The target is an Immunity protein 35 domain-containing protein from Actinomycetes.

Target sequence: MVTKECAVELVKALLSRQRQESPWMARLPELAVDDVKEHALGWLVVWQSVEYIRSRDIGKMSVGHGPYLVDRQDGSIHHIPATTYAADVWEDLYLQQIRGVRPHDPLAAAVEALVHSEGTMAAMRHLRKHAPQLGLPQAKAYVMAVRDGDDPPEELVDLARTPERCPPPSISTLAGPVQ

Starting binder: PTPLLQALFLMPYGMLTFPEAVERISEEQLYLLIDYVRARRRANGDSDDDDEETDEPEGPAFALIRAMLEEKRRRRQ

Co-folded model of the target and the binder:
């Protein structure tokens, strides 16, 4: 388990390494750790320009970034984009991307709920409304798999998926595990 | 999302200072960011216990966006 003090030192080292490896970053304001919040997944580390930390002058504030998460188990460091953090979707995204947890499929869950509460025809009607690209036989195969307690066939899940127009930016890994 | 907003998402460190952000991010883009974040939070919170819907949105991101909008208004006067 990574301690708060270890997480701070890991981020300090990362910020120093980023500055050394990128000549254009050496021309940017110097950065430091500003705040640390504990979370079940790890340590949320907020960094800022040294000038902002010292003065609290908003004119010195670095903007656009989100916090770094230091994984509580292995000390790896990840950037949570500012909008992903603000939208409060980062925990599920972290579990999916970093911990390998299977993503929730709300359409399949809705179809499963409807097939048990309203029957097959209601579930098919809902599925076809939200995924009209599925033909009637494909929609039936989907609903029957879910009724029987199986996952729907992956190719039908892919066909049913509507690409998000503005998905949240993904979490990026900046440093791998320590030890 | 515009190229500026994409750049903010791609860089794990701040590309802009507050004055630069006020100048380069349009008022329309700031409102789009607010709407995007609110839409995402409502989708995640729909199934929850409830009832803080009367509170104003909180958090450093909204405070920062509001500060940028106020600074843009000040510069126009």
């Amino acid at each position: 388990m990574v301690t708060k003090e270890c997480a701070v030192e890991l981020v300090k080292a990362l910020l120093s390494r980023q500055r050394q490896e990128s000549p254009w970053m050496a021309r940017l304001p110097e950065l430091a750790v500003d705040d640390v919040k504990e979370h079940a997944l790890g340590w949320l580390v907020v960094w800022q320009s040294v000038e902002y930390i010292r003065s609290r002058d908003i004119g010195k504030m670095s903007v656009g970034h989100g916090p770094y998460l230091v994984d509580r188990q292995d000390g790896s460091i990840h950037h949570i984009p500012a909008t992903t953090y603000a939208a409060d979707v980062w925990e599920d995204l972290y579990l999916q991307q970093i911990r390998g947890v299977r993503p929730h499929d709300p359409l399949a869950a809705a179809v499963e709920a409807l097939v048990h509460s309203e029957g097959t025809m209601a579930a098919m009607r809902h599925l076809r409304k939200h995924a009209p690209q599925l033909g009637l036989p494909q929609a039936k195969a989907y609903v029957m798999a879910v009724r029987d307690g199986d996952d729907p066939p992956e190719e039908l899940v892919d066909l049913a998926r509507t690409p998000e127009r503005c998905p949240p930016p993904s979490i990026s890994t900046l440093a791998g595990p320590v030890q | 999302p515009t190229p500026l907003l994409q750049a903010l998402f791609l860089m794990p460190y701040g590309m802009l200072t507050f004055p630069e952000a006020v100048e380069r991010i349009s008022e329309e883009q700031l409102y789009l960011l607010i709407d995007y974040v609110r839409a995402r939070r409502r989708a995640n919170g729909d199934s929850d216990d409830d009832d803080e819907e009367t509170d104003e949105p909180e958090g450093p991101a909204f405070a920062l966006i509001r500060a940028m909008l106020e600074e843009k208004r000040r510069r126009r006067q």

All structures and binding effects here are computed predictions, not measurements.

## Step 1: A61→F

Binder A61, in helix 4, only grazes target A86. Does A61→F improve binding?

Prediction: Yes. The ring packs against target T83 and A86, probably covering surface that alanine cannot reach. This variant becomes the template, the best design so far, on which further mutations are made.

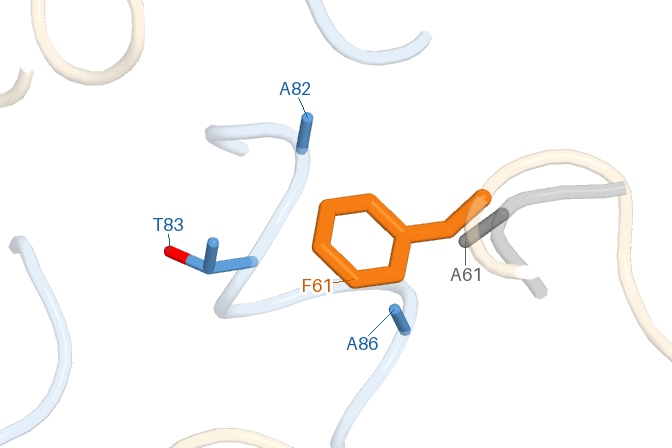
A61→F beside target A82, T83 and A86, with the old side chain gray, the new one orange and target residues blue. Dashes in these pictures mark polar contacts in a single prediction; only those that persist from model to model count as bonds in the text.

## Step 2: R40→S

Binder loop residue R40 touches target A87 and P168, forms a salt bridge with E164 and hydrogen-bonds to the C166 backbone. Is R40→S expected to increase affinity?

Prediction: No; little change is expected. Serine merely brushes target A87, V89 and C166, suggesting that arginine's contacts bring little net benefit. The template keeps R40.

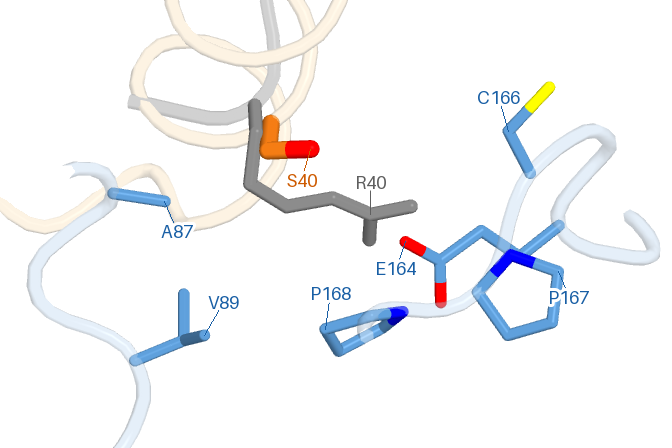
R40→S near target A87, E164, C166 and P168.

## Step 3: F18→Y

Binder F18, in helix 2, rests on target I58 and V63 and shares a backbone hydrogen bond with M61. Is F18→Y bad news for binding?

Prediction: Neither good nor bad. Tyrosine contacts target I58 and G59 and preserves the backbone bond, so either ring seems adequate. F18 stays.

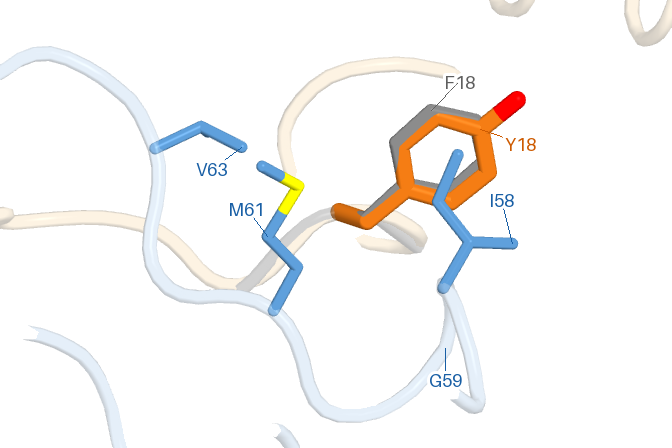
F18→Y with target I58, G59, M61 and V63.

## Step 4: F18→P

Binder F18 engages the target through both ring and backbone. What is the expected effect of F18→P?

Prediction: Greatly diminished binding. No reliable bound arrangement emerges. Proline lacks an amide hydrogen and restricts the backbone, so it may disrupt the pairing with target M61. The template is unchanged.

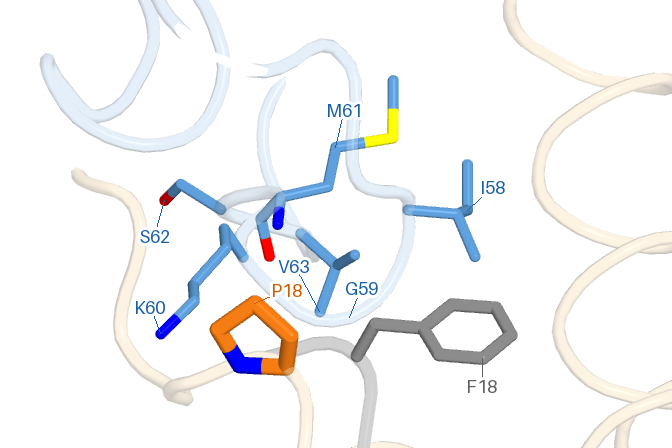
F18→P beside target residues I58 through V63.

## Step 5: R40→P and F61→A

Binder R40 reaches target A87, E164, C166 and P168, while binder F61 covers target T83 and A86. Do R40→P and F61→A together improve binding?

Prediction: No, they make it worse. Proline has no lasting target contact, and alanine scarcely reaches target A86. Step 1 suggests that losing the ring contributes, but proline's effect is not isolated. Neither mutation is kept.

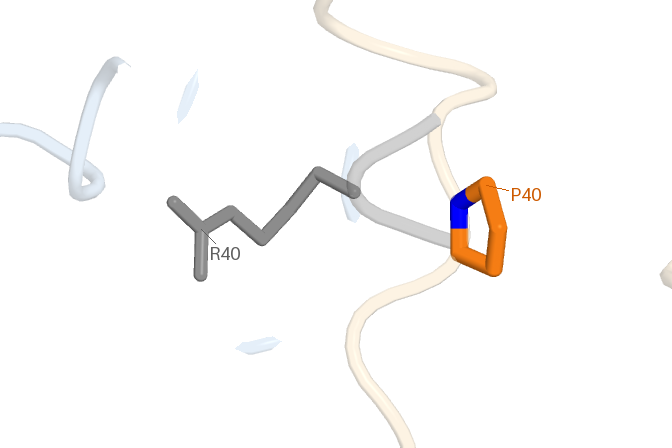
R40→P, with the old binder overlaid on the new pose and no target residue near enough to draw.

## Step 6: L5→E and R40→P

Binder L5, in helix 1, has no consistent target contact, and binder R40 still pairs with target E164. Are L5→E and R40→P expected to increase affinity?

Prediction: Yes, an increase is expected. E5 meets target C166, while P40 gives up arginine's contacts. The binder shifts, bringing its L8 against target T83 and C166. This repositioning may explain the gain, though neither mutation can be credited alone. Both enter the template.

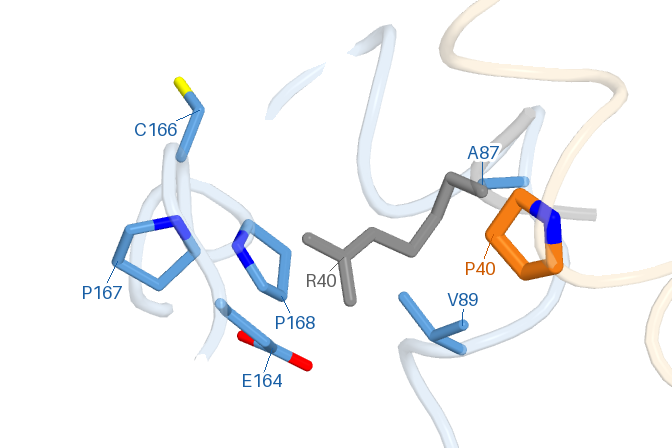
R40→P with target A87, E164, C166 and P168.

## Step 7: P12→D

Binder P12, in helix 1, makes a backbone hydrogen bond to target H79. Is P12→D bad news for binding?

Prediction: No, it's good news. Aspartate lies against target P81 and T83, hydrogen-bonding to the A82 and T83 backbone and the T83 side chain. It probably caps the start of this target helix, where backbone amides need acceptors. D12 joins the template.

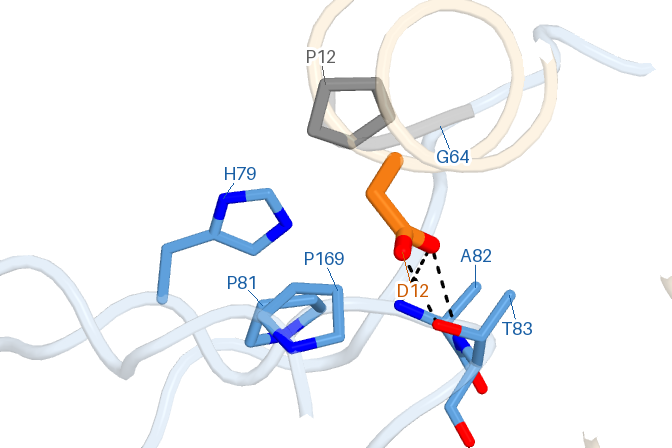
P12→D among target H79, P81, A82 and T83.

## Step 8: D12→N and F61→L

Binder D12 bonds to target A82 and T83, and binder F61 contacts target T83 and A86. What effect is expected from D12→N with F61→L?

Prediction: Essentially none. Asparagine keeps the hydrogen bonds, and leucine covers target A82, T83 and A86. Unless opposing effects cancel, neither the charge nor the ring appears essential. The template stands.

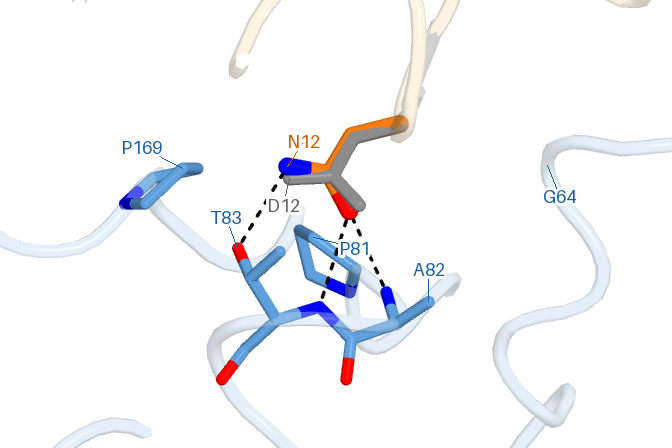
D12→N beside target P81, A82 and T83.

## Step 9: D12→E

Binder D12 reaches target P81, A82 and T83 with a short side chain. Does D12→E improve binding?

Prediction: No, it makes binding worse. The hydrogen bonds survive, but binder L8, M11 and Y13 lose packing against target P169, T83 and P81, respectively. Despite new contacts elsewhere, the extra length probably disturbs the fit of helix 1. D12 stays.

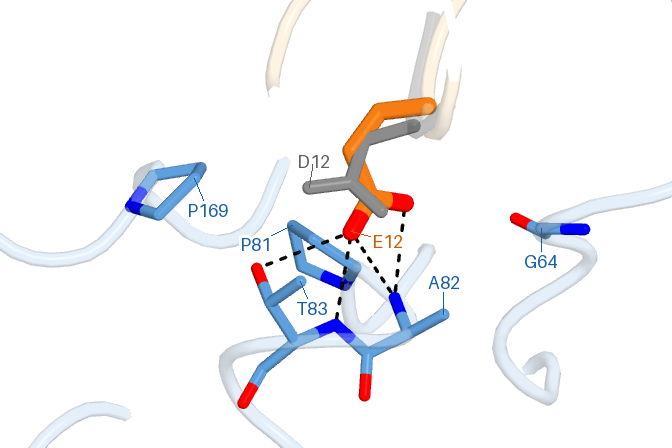
D12→E near target P81, A82, T83 and P169.

## Step 10: N44→M

Binder loop residue N44 has no persistent target partner in this template. Is N44→M expected to increase affinity?

Prediction: No; it should stay about the same. Methionine only skims target D88, probably burying too little surface to matter. It is not adopted.

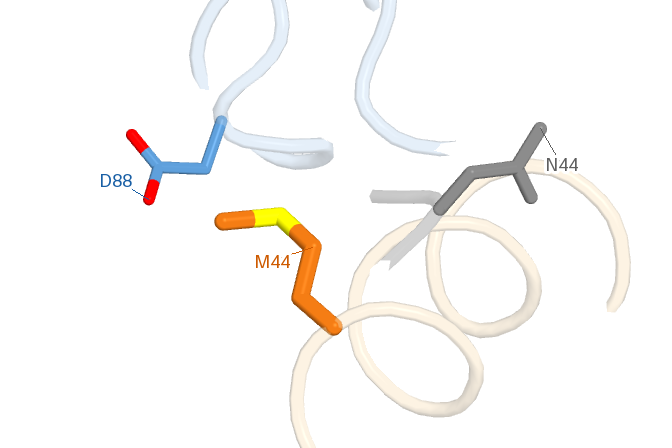
N44→M near target D88, with the old binder overlaid on the new pose.

## Step 11: G14→F

Binder loop residue G14 hydrogen-bonds through its backbone to target W24. Is G14→F bad news for binding?

Prediction: Neither good nor bad. The bond remains and the ring settles against target W24, but binder M15 loses its packing there, perhaps an even trade. G14 stays.

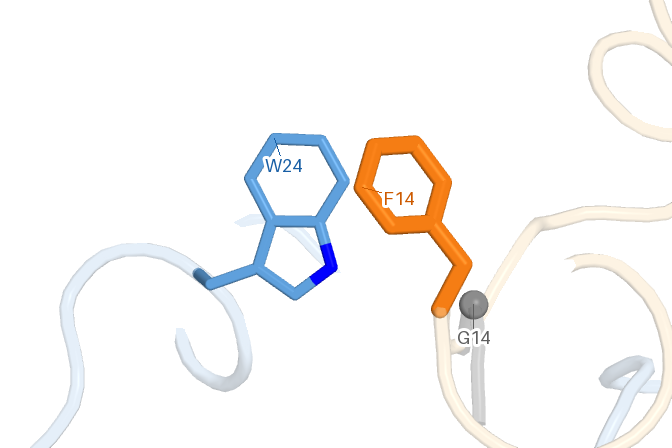
G14→F beside target W24.

## Step 12: P19→N

Binder P19, in helix 2, lightly touches target G59. How is P19→N expected to affect binding?

Prediction: No real effect is expected. Asparagine's contact is equally faint, suggesting a peripheral position, although binder M11 switches its backbone bond from target G64 to H65. The template keeps P19.

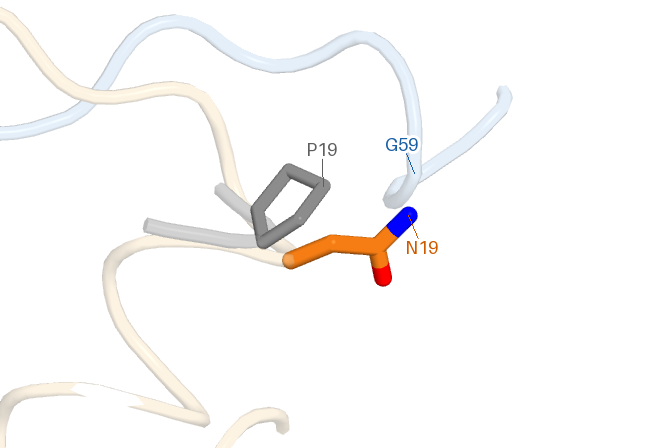
P19→N beside target G59.

## Step 13: A63→M

Binder A63, in helix 4, just reaches target I58. Does A63→M improve binding?

Prediction: No, it's roughly neutral. Methionine also only grazes target I58, so its added length apparently finds nothing to fill. A63 stays.

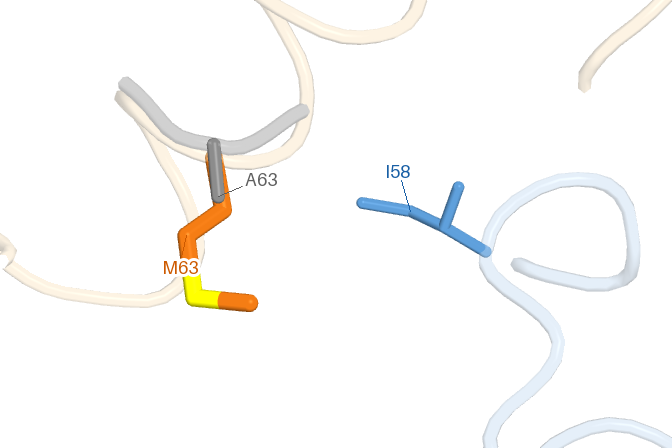
A63→M near target I58.

## Step 14: R41→Q

Binder loop residue R41 leans on target V89. Is R41→Q expected to increase affinity?

Prediction: No; little change is expected. Glutamine instead hydrogen-bonds to the backbone of target A86, plausibly an interaction of similar value. The template retains R41.

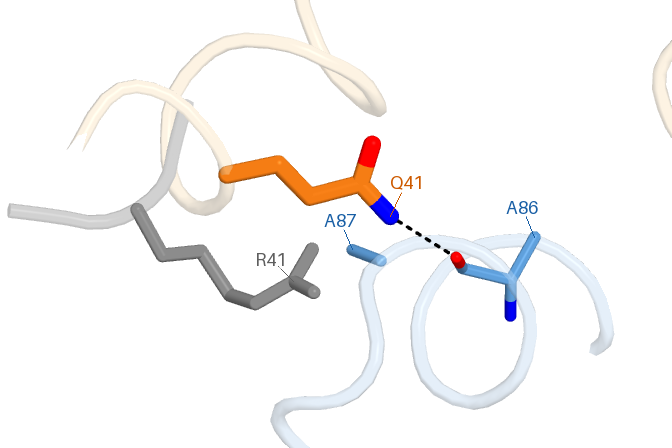
R41→Q near target A86 and A87, with the old binder overlaid on the new pose.

## Step 15: L8→F

Binder L8, in helix 1, sits against target T83 and P169. Is L8→F bad news for binding?

Prediction: No, nor is it good news. Phenylalanine touches the same residues, suggesting that leucine is already large enough. L8 stays.

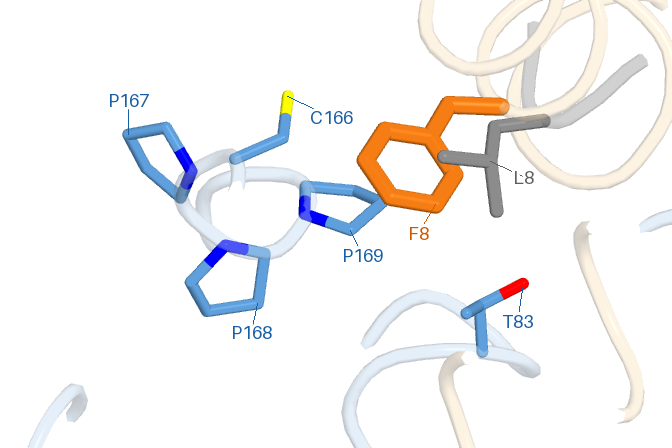
L8→F with target T83 and C166 through P169.

## Step 16: D12→H and Y13→I

Binder D12 bonds to target A82 and T83. Its neighbor Y13 contacts target P81 and P169 and hydrogen-bonds to the S170 backbone. What is the expected effect of D12→H with Y13→I?

Prediction: Diminished binding. Histidine retains only packing against target P81, isoleucine finds no stable contact, and the binder shifts. The lost hydrogen bonds probably matter, but the two mutations' shares cannot be separated. Neither is kept.

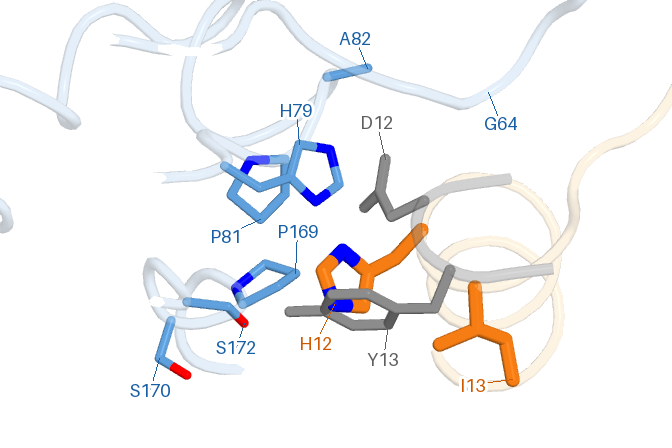
D12→H and Y13→I near target P81, A82, P169 and S170.

## Step 17: G45→Q

Binder loop residue G45 makes no sustained target contact. Does G45→Q improve binding?

Prediction: No, it's roughly neutral. Glutamine finds no partner either, presumably being too far away. G45 stays.

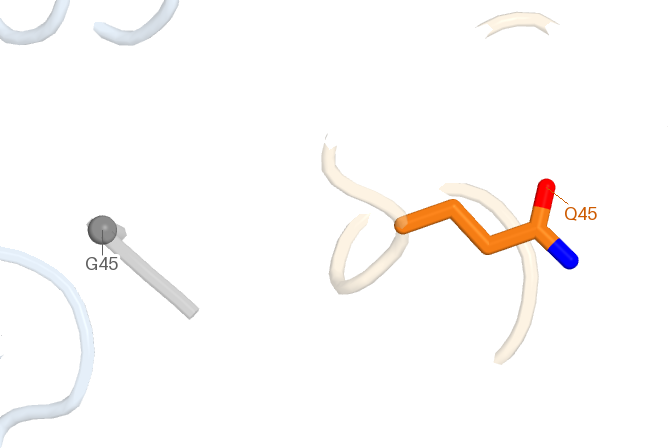
G45→Q, with the old binder overlaid on the new pose and no target residue within drawing range.

## Step 18: A67→Y

Binder A67, in helix 4, rests against target I58. Is A67→Y expected to increase affinity?

Prediction: No; similar affinity is expected. Tyrosine keeps that contact, and binder F18 also regains target I58. The contacts do not explain why this brings no gain. A67 stays.

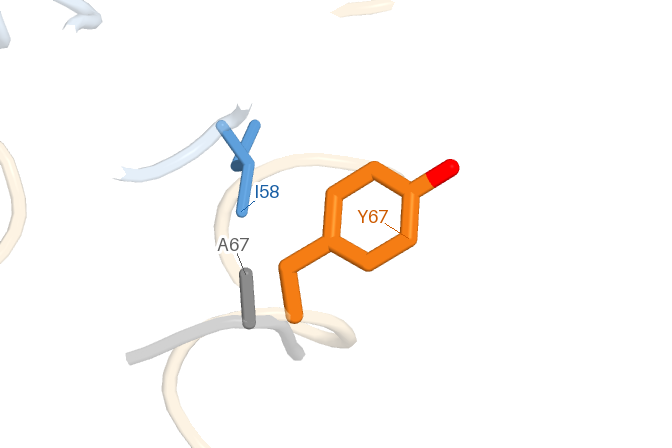
A67→Y beside target I58.

## What the predictions favor

The best design carries L5→E, P12→D, R40→P and A61→F, and is predicted to bind far better than the start.

Final binder: PTPLEQALFLMDYGMLTFPEAVERISEEQLYLLIDYVRAPRRANGDSDDDDEETDEPEGPFFALIRAMLEEKRRRRQ

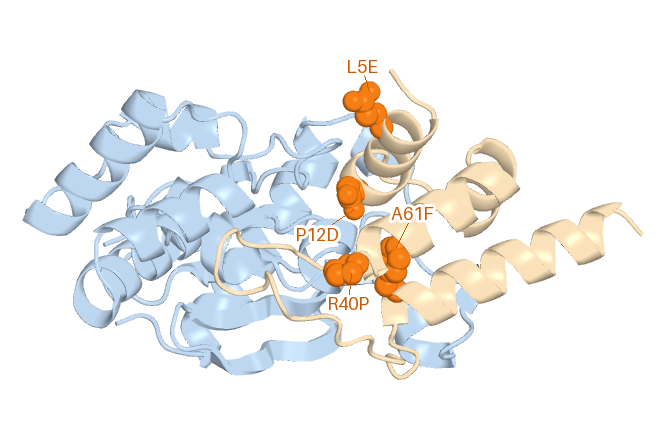
The final complex, with the target pale blue, the binder pale orange and side chains that differ from the start as orange spheres.

The predictions most clearly favor a short hydrogen-bond acceptor at binder position 12, facing target A82 and T83, and a large hydrophobic side chain at binder position 61, covering target T83 and A86. Aspartate and phenylalanine each improve predicted binding, and asparagine with leucine does about as well.

The modelled interface also rests on backbone bonds from binder M11, L16 and F18 to target G64, V63 and M61, respectively. Binder position 18 accepts phenylalanine or tyrosine, and position 8 leucine or phenylalanine. Binder Y13 lies against target P81 and P169, and binder M15 against target W24, M25 and W47, though neither is varied alone. Binder E5 and P40 are supported only as a pair, and the mutations tried at 14, 19, 41, 44, 45, 63 and 67 make little difference.

In the binder, the predictions favor avoiding proline at 18, alanine at 61, the longer glutamate at 12, and histidine at 12 combined with isoleucine at 13.